Minibinder design against a GCN5 family acetyltransferase

The binder covers a patch of helices and loops on a GCN5 family acetyltransferase from an unclassified member of the Opitutaceae. Small and hydrophobic side chains lie among acidic ones on this surface, with a group of arginines along one helix. The binder is a helical protein of 94 residues whose first two helices face the patch.

Target sequence: MTTPAIEAAAPDTIYRTSYLAALAASCAAGYEGFTLWHSGLAETDFLAFLRRLQRDEEGVDLPDGFVPASHLWLVTPERDVVGIVNVRHRLGPGNERVGGHIGYFVPHAFRGKGYGHLCLTHGLARARTLGIKRVLITCSPENTASRRIITRHGGVFESEVADPQAGRKLRFWITLPPPVPSAP

Starting binder: DDERERRRRAFRRRLLRYYNDFEYFLDSFMRKVDNGKFEEAIEEFEALVRIAFDFLRIVFEGDDDEDSEKAPWLFIMLFFALLVLLKKLRKDDD

Here is the predicted structure of the unmutated complex.
């Protein structure tokens, strides 16, 4: 069995069709995660949406309490988006309780193929380059797939919290090794 | 009927995403106007208008069997317009 070559890419117009299909499937399934941020704009004006993601990464024009975030799309050579990853650069009022540092989403059509592990692998790698020493990740208690992925990557349970909007969330910490000082 | 209900929920969720985006850009627009950042406010206004037009297009061009579901979303759109007007008037009263 051959695993396709999957790369983490910056959001780009060449992935528009696959991204919008994944978004539509997510909405039809009732997913209410971070992928909903500016999702109406994504359907209406994809270039404007990409500019907002770039501003988000650069920390430009953020609402009070929001922190900068990197956006990574896991893509196949055929330009299918098989994973969507969001890495917040630090914890602040908007994400310190239930949002955490890393969110990821695997479109339903691509589930069961290990892409959730790849999403977290790439998210943790980005967090490491950002200098984050301990990564906060959360999942609902019912999401056994995410719990297994988090635990496999060294997640240590901290607490359970209840949030009026997000419901009940389990909080885990992953400790990262220090960044590699240089590459040959 | 289960399929009909799922389509109804998907339609509502799609429209709610547009509503949430509209609210965000409205707030951002008003803050930029309040801070004298008028060039940046123009960008927010353009996003606001395009989202509103697409919302209306989706409501009016939606071809499903649930005709009664369109009327509530029309009232929501009128509510958006009222919110814009009320925020403008409240600013003038400061």
């Amino acid at each position: 069995m051959t695993t396709p070559a999957i790369e983490a890419a910056a959001p780009d117009t060449i992935y528009r069709t696959s991204y919008l299909a994944a978004l539509a499937a997510s909405c039809a399934a009732g997913y209410e995660g971070f992928t909903l941020w500016h999702s109406g704009l994504a359907e209406t004006d994809f270039l404007a949406f990409l500019r907002r993601l770039q501003r988000d990464e650069e920390g430009v024009d953020l609402p009070d309490g929001f922190v900068p975030a990197s956006h990574l799309w896991l893509v196949t050579p055929e330009r299918d988006v098989v994973g969507i990853v969001n890495v917040r650069h630090r914890l602040g009022p908007g994400n310190e309780r239930v949002g955490g540092h890393i969110g990821y989403f695997v479109p339903h059509a691509f589930r069961g193929k290990g892409y959730g592990h790849l999403c977290l692998t790439h998210g943790l790698a980005r967090a490491r380059t950002l200098g984050i020493k301990r990564v906060l990740i959360t999942c609902s208690p019912e999401n056994t797939a995410s719990r297994r992925i988090i635990t496999r990557h060294g997640g240590v349970f901290e607490s359970e919290v209840a949030d009026p909007q997000a419901g009940r969330k389990l909080r885990f910490w992953i400790t990262l090794p220090p960044p590699v000082p240089s590459a040959p | 009927d289960d399929e009909r209900e799922r389509r109804r929920r998907a339609f509502r969720r799609r429209l709610l995403r547009y509503y949430n985006d509209f609210e965000y850009f409205l707030d951002s627009f008003m803050r930029k106007v309040d801070n004298g950042k008028f060039e940046e406010a123009i960008e927010e206004f353009e996003a606001l208008v395009r989202i509103a037009f697409d919302f209306l297009r989706i409501v009016f061009e939606g071809d499903d069997d649930e005709d009664s579901e369109k009327a509530p979303w029309l009232f929501i759109m009128l509510f958006f317009a009222l919110l814009v007007l009320l925020k403008k008037l409240r600013k003038d009263d400061d």

All structures here are computed, and every outcome is a judgment drawn from a predicted interface, with nothing measured. Each round edits the parent sequence, meaning the best design so far, and is compared with it.

Round 1. With F25R/I51L, the design is expected to be a much weaker binder. In the parent sequence, F25 on helix 1 rests against target L41 and R52, while I51 on helix 2 only grazes target T44. The variant cannot be placed reliably on the target. Arginine at 25 would put a positive charge beside target R52 and make a poorer partner for L41, a plausible cause, though I51L may contribute. Both edits are dropped.

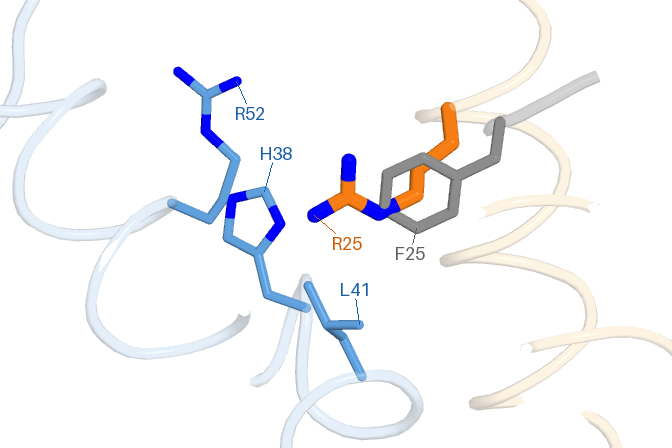
F25R near target H38, L41 and R52, with the old side chain in gray, the new one in orange and target residues in blue. These views use one predicted model apiece and draw its polar contacts as dashes; the description keeps to bonds found in a majority of the models.

Round 2. F53V is expected to give a weaker binder, and is set aside. Binder F53, on helix 2, has no consistent contact with the target, yet the valine variant has no dependable bound position. The contacts do not explain this, although a smaller side chain might leave the binder's own helices less well packed.

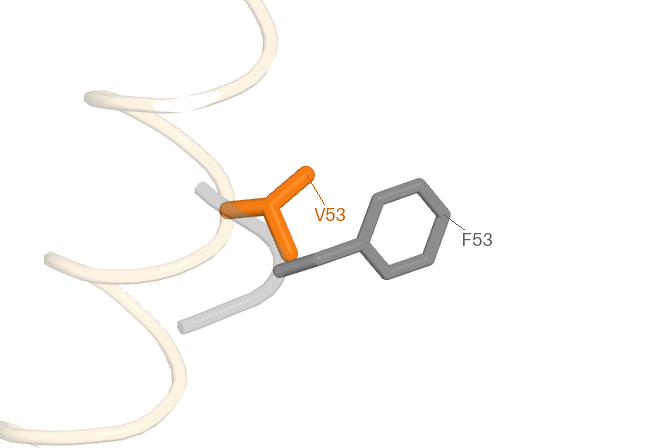
F53V, with no target residue close enough to be drawn.

Round 3. The pair F25Y/E43Q also yields what should be a weaker binder. Tyrosine adds a hydroxyl to the ring that lies against target L41 and R52. Glutamine removes a charge from helix 2, where binder E43 makes no lasting target contact at this stage. The variant's placement is uncertain, so a poorly accommodated hydroxyl cannot be told apart from the loss of an acid. Neither edit is kept.

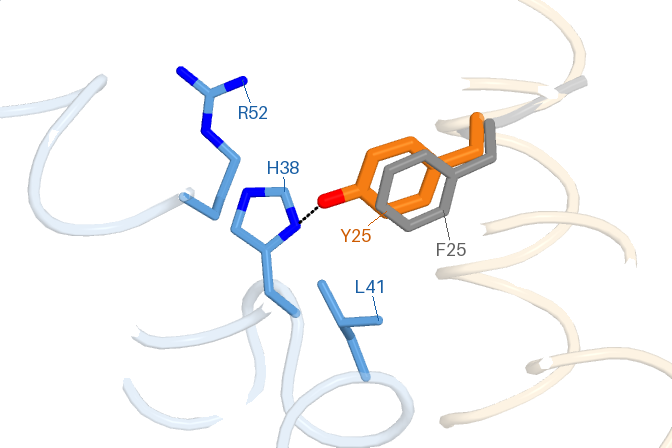
F25Y near target H38, L41 and R52.

Round 4. A47D is expected to make the design a weaker binder. Binder A47 sits on helix 2 without a regular partner on the target, and the aspartate variant finds no well-defined position. A charge added with nothing to pair with could be costly, but the contacts offer no explanation. The starting design remains the parent sequence.

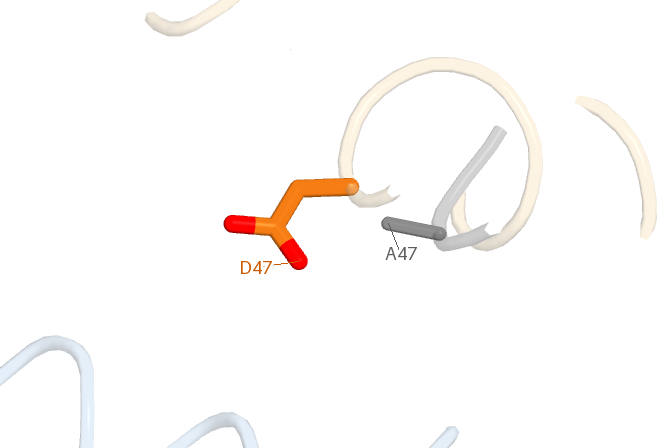
A47D, with no target residue near enough to be shown.

Round 5. A much weaker binder is expected from Y24W/R50Y. Binder Y24 on helix 1 lies against target H38 and P63, and binder R50 on helix 2 forms a salt bridge with target D45. No trustworthy complex emerges for the variant. Tryptophan may be too bulky for the first site, and tyrosine cannot supply the charge at the second, so either could be responsible. Both are discarded.

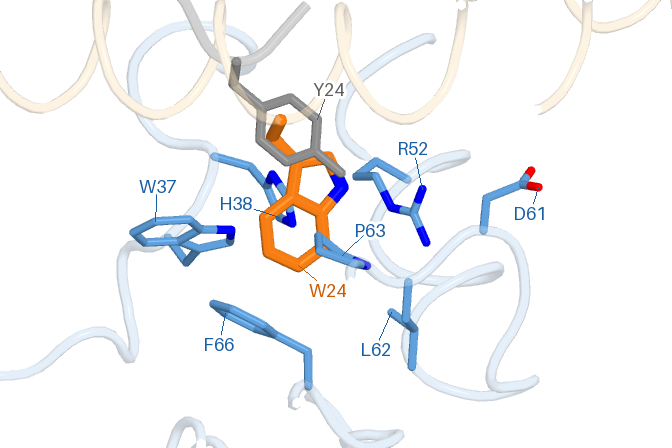
Y24W among target W37, H38, R52, D61, L62, P63 and F66.

Round 6. F25L/D64L is expected to be a stronger binder and becomes the parent sequence. Binder F25 lay against target L41 and R52, whereas L25 only brushes R52. Binder position 64, in a loop, has no consistent target contact as either residue. The binder shifts on the target: its Y24 gains a hydrogen bond to target D56, and its R31 now rests on target D61 and forms a salt bridge with target D64. The smaller leucine at 25 may let helix 1 settle into these interactions, but its effect is not separated from that of the loop edit.

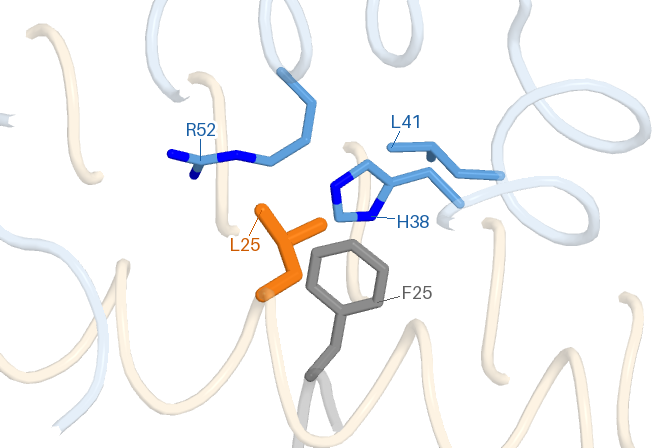
F25L near target H38, L41 and R52.

Round 7. R17N leaves a design expected to be a much weaker binder, and is not retained. From helix 1, binder R17 hydrogen bonds to target S39 and forms a salt bridge with target E43. With asparagine there, the bound position becomes unreliable. As this edit comes alone, it shows that the position matters, probably because a short, neutral amide lacks arginine's reach, charge and range of hydrogen bonds.

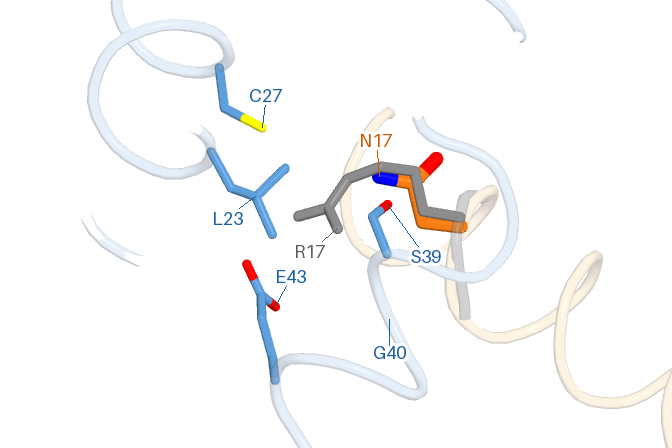
R17N, laid onto the pose of the parent sequence, with target L23, C27, S39, G40 and E43.

Round 8. The variant L25D/S28Q is likewise expected to be a much weaker binder. On helix 1 of the parent sequence, L25 lightly touches target R52 and S28 hydrogen bonds to it. The variant has no credible placement. An aspartate might seem to suit that arginine, but position 25 is also near target L41 and may need to stay nonpolar. Glutamine may also be too long to reproduce the serine's bond. Neither edit goes forward.

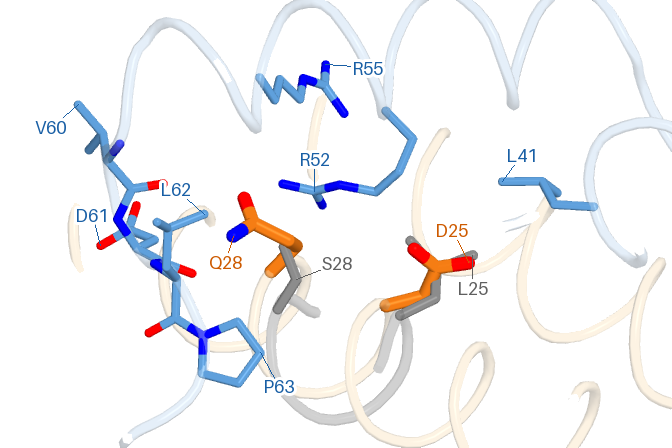
S28Q and L25D, laid onto the pose of the parent sequence, with target L41, R52, R55, V60, D61, L62 and P63.

Round 9. With D54S, the design is expected to be about as strong a binder as before. Binder D54 on helix 2 both touches and hydrogen bonds to target T44, and serine keeps the touch without the bond. Elsewhere, binder R31 loses its salt bridge with target D64, and binder E44 comes close to the like charge of target D61. The bond from position 54 therefore seems dispensable. The parent sequence keeps D54.

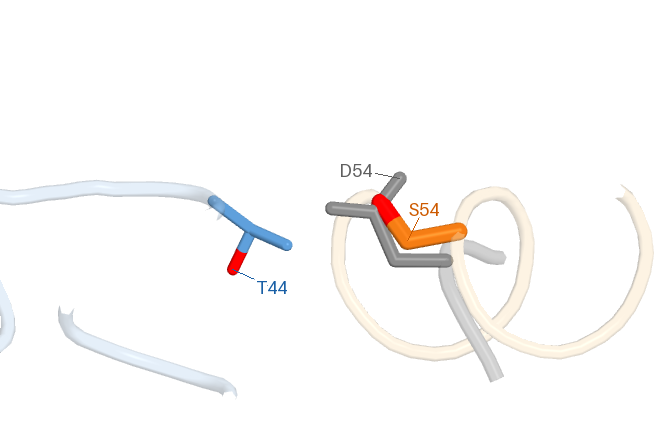
D54S beside target T44.

Round 10. K37W/D54Y is expected to produce a weaker binder. Binder K37, in a loop, skims target V60 and D61, while tryptophan makes no lasting contact. Y54 rests on target T44 without the aspartate's hydrogen bond. Binder R17 gains contact with target C27, S28 gains a hydrogen bond to target D61, and R31 trades packing on D61 for a salt bridge. Binder Y24, however, loses its bond to target D56 and its contact with target F66. Since serine at 54 gave up the T44 bond at no clear cost, added bulk or the missing lysine is the likelier cause. Both edits are dropped.

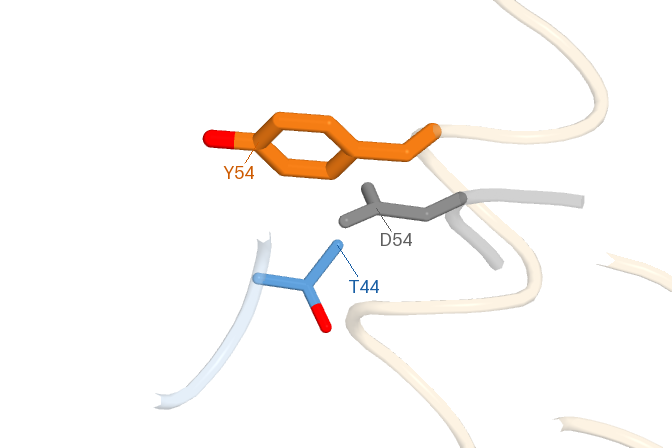
D54Y beside target T44.

Round 11. The expectation for E44K/R50H is a much weaker binder. On helix 2, binder E44 forms salt bridges with target R52 and R55, and binder R50 lies against target D45 and pairs with its charge. The variant cannot be positioned with confidence. Lysine at 44 would turn attraction into repulsion, and a shorter, mostly neutral histidine is a poor replacement at 50. Their shares of the damage are unknown, and the parent sequence stands.

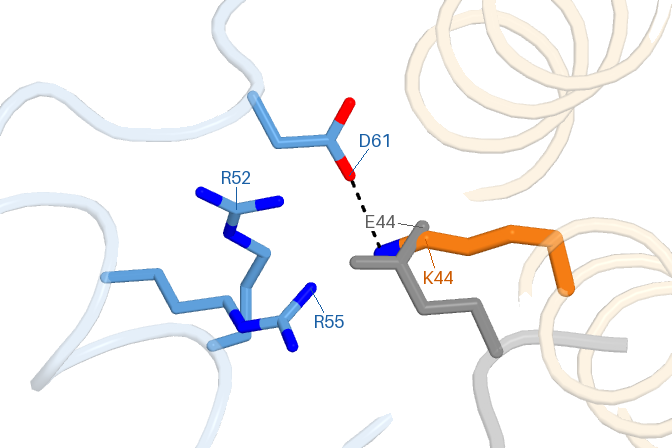
E44K near target R52, R55 and D61.

Round 12. A47D, now made alongside L25 and L64, is expected to give a stronger binder and is carried forward. Binder A47 only just reaches target L41 and A48, whereas aspartate forms a salt bridge with target R51, despite sitting near the like charge of target D45. Binder R17 also gains contact with target C27, and binder K32 is no longer close to target R55. The same edit had the opposite predicted effect in round 4. The shift in round 6 has probably brought position 47 within reach of a partner, so an edit is worth revisiting once a binder moves.

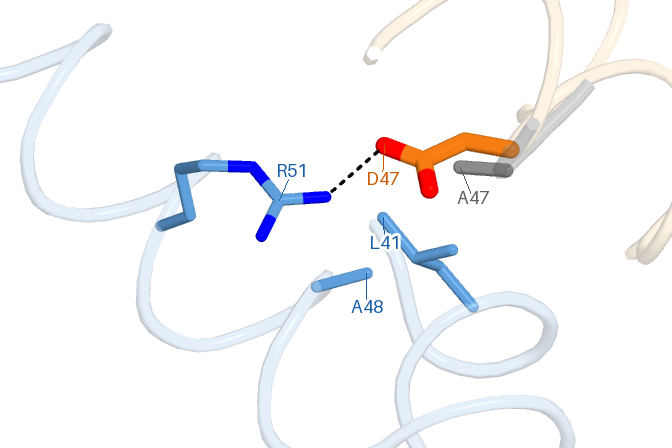
A47D near target L41, A48 and R51.

Round 13. D27R/P72E is expected to be neither a stronger nor a weaker binder. On helix 1, R27 keeps the aspartate's contact with target P63 and adds a hydrogen bond to the backbone of target D64. Binder position 72, on helix 3, has no steady target contact before or after. Binder R13 gains a bond to the backbone of target C27 and contact with target G30, while binder R17 loses contact with C27 and binder E40 with target R55. These gains and losses may cancel, and the edits are not adopted.

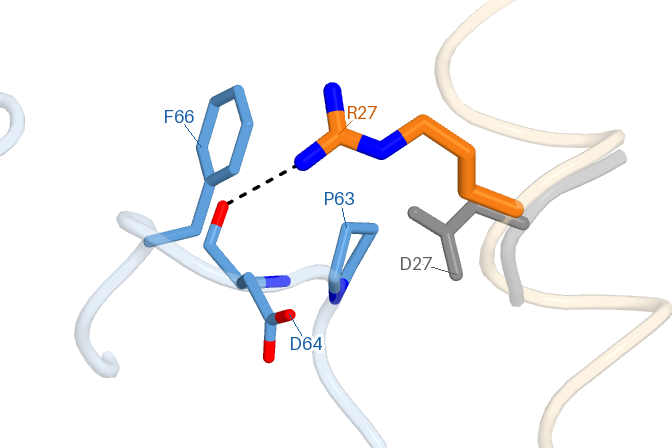
D27R near target P63, D64 and F66.

Round 14. After Y24N/E40S, the design is expected to be a much weaker binder. Binder Y24 by now nestles among target H38, R52, D56, P63 and F66, hydrogen bonding to D56, and binder E40 on helix 2 lies against target R55. The variant has no reliable bound position. Asparagine is probably too small to fill the tyrosine's site, though serine at 40 also removes an acid beside a target arginine. The parent sequence is unchanged.

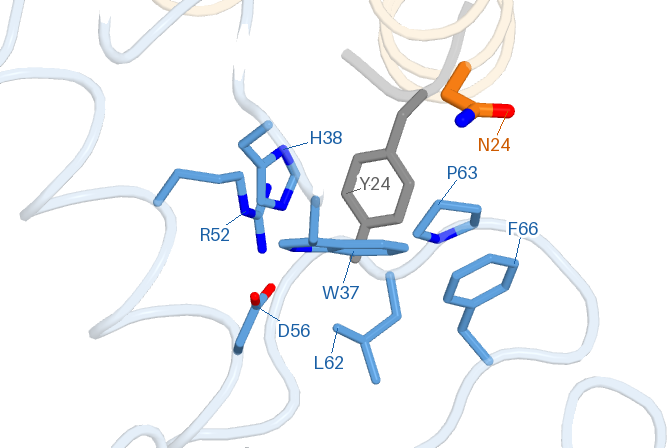
Y24N among target W37, H38, R52, D56, L62, P63 and F66.

Round 15. R13I/R50K gives what is expected to be a stronger binder, and this becomes the parent sequence. On helix 1, isoleucine gives up the arginine's salt bridge with target E32 but packs against target C27 and G30 as well as E32. K50 preserves the salt bridge with target D45. Binder A10 and R14 also come to rest on target C27. Binder R17 exchanges its hydrogen bond to target S39 and salt bridge with target E43 for a bond to the backbone of target L23, and binder K32 loses contact with target D61. Closer packing around target C27 is a reasonable explanation, although neither edit is tested alone.

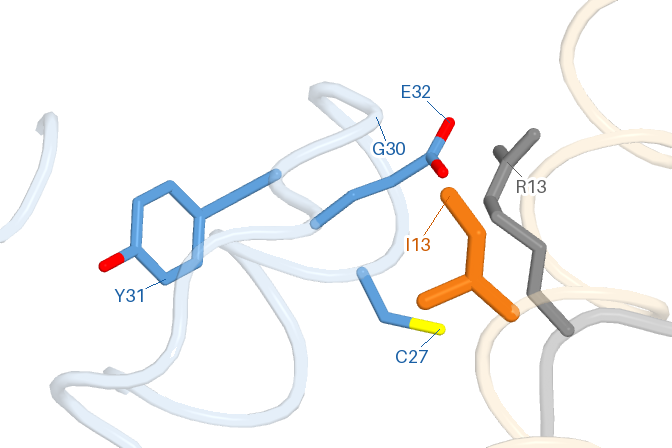
R13I near target C27, G30, Y31 and E32.

Round 16. For E44S/K91Y, a weaker binder is expected. Serine at binder position 44 loses the salt bridges with target R52 and R55, and position 91 on helix 3 has no regular target contact either way. Binder D47 and E43 lose their salt bridge and packing, respectively, with target R51, and binder Y24 loses contact with target W37. Binder K32 moves near the like charge of target R55, while binder R12 gains a salt bridge with target E32. Together with round 11, this suggests that 44 needs an acid, though both rounds include a second edit. Neither change is kept.

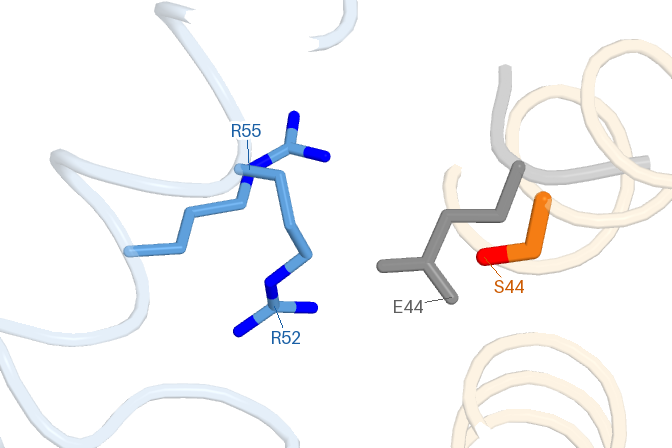
E44S near target R52 and R55.

Round 17. Y24F is expected to be a weaker binder than the parent sequence, and is set aside. Phenylalanine still packs against target H38, R52, P63 and F66, but loses the contact with target W37 and the hydrogen bond to target D56. Binder S28 also loses its bond to target R52, and binder E43 and D47 lose their packing and salt bridge at target R51. Only a hydroxyl has been removed, which suggests that its bond helps hold the wider interface in register.

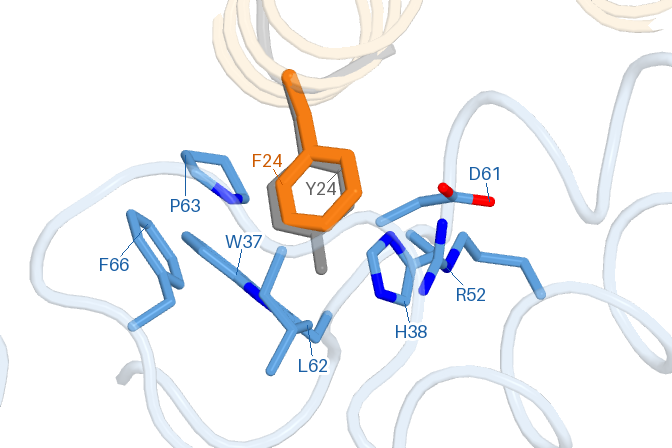
Y24F among target W37, H38, R52, D61, L62, P63 and F66.

The best design overall comes from round 15 and carries R13I/F25L/A47D/R50K/D64L. Its interface is predicted with confidence, and it is expected to be a much stronger binder than the starting design.

Final binder: DDERERRRRAFRIRLLRYYNDFEYLLDSFMRKVDNGKFEEAIEEFEDLVKIAFDFLRIVFEGDLDEDSEKAPWLFIMLFFALLVLLKKLRKDDD

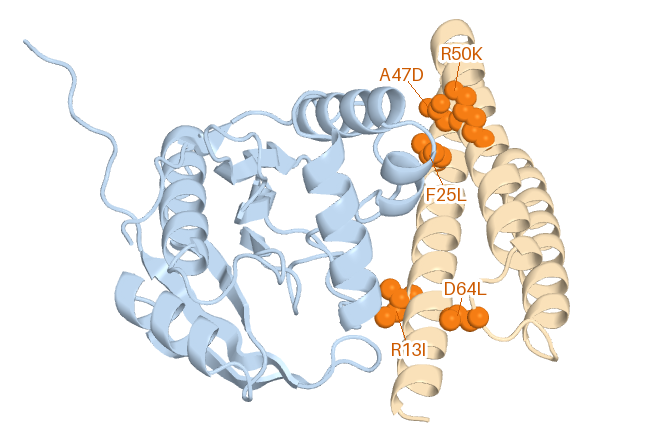
The final complex, with the target in pale blue, the binder in pale orange and the side chains that differ from the start as orange spheres.

On helix 1, the predictions favor tyrosine at binder position 24, with its ring among target W37, H38, R52, P63 and F66 and its hydroxyl on target D56. They also favor the long arginine at 17, which in the final model bonds to target S26 and the backbone of target L23 and Y31. Single edits support both choices. Paired edits point, less firmly, to isoleucine at 13 over target C27 and G30, and to a modest nonpolar side chain at 25. Binder Y18 at target E43 and T44, D21 at the backbone of target G40 and L41, and R31 along the target loop from D61 to D64 also carry the modelled interface, but are never varied.

On helix 2, the predictions favor matching charges: acids at binder 43, 44 and 47 facing target R51, R52 and R55, and lysine or arginine at 50 facing target D45. Aspartate at 47 is favored only after the binder has shifted, and position 54 accepts either aspartate or serine. The predictions argue against shortening binder R17, replacing Y24 or shrinking F53. With the caution due to paired edits, they also argue against charged or polar residues at 25, loss of the charge at 44 or 50, and large aromatics at 37 and 54.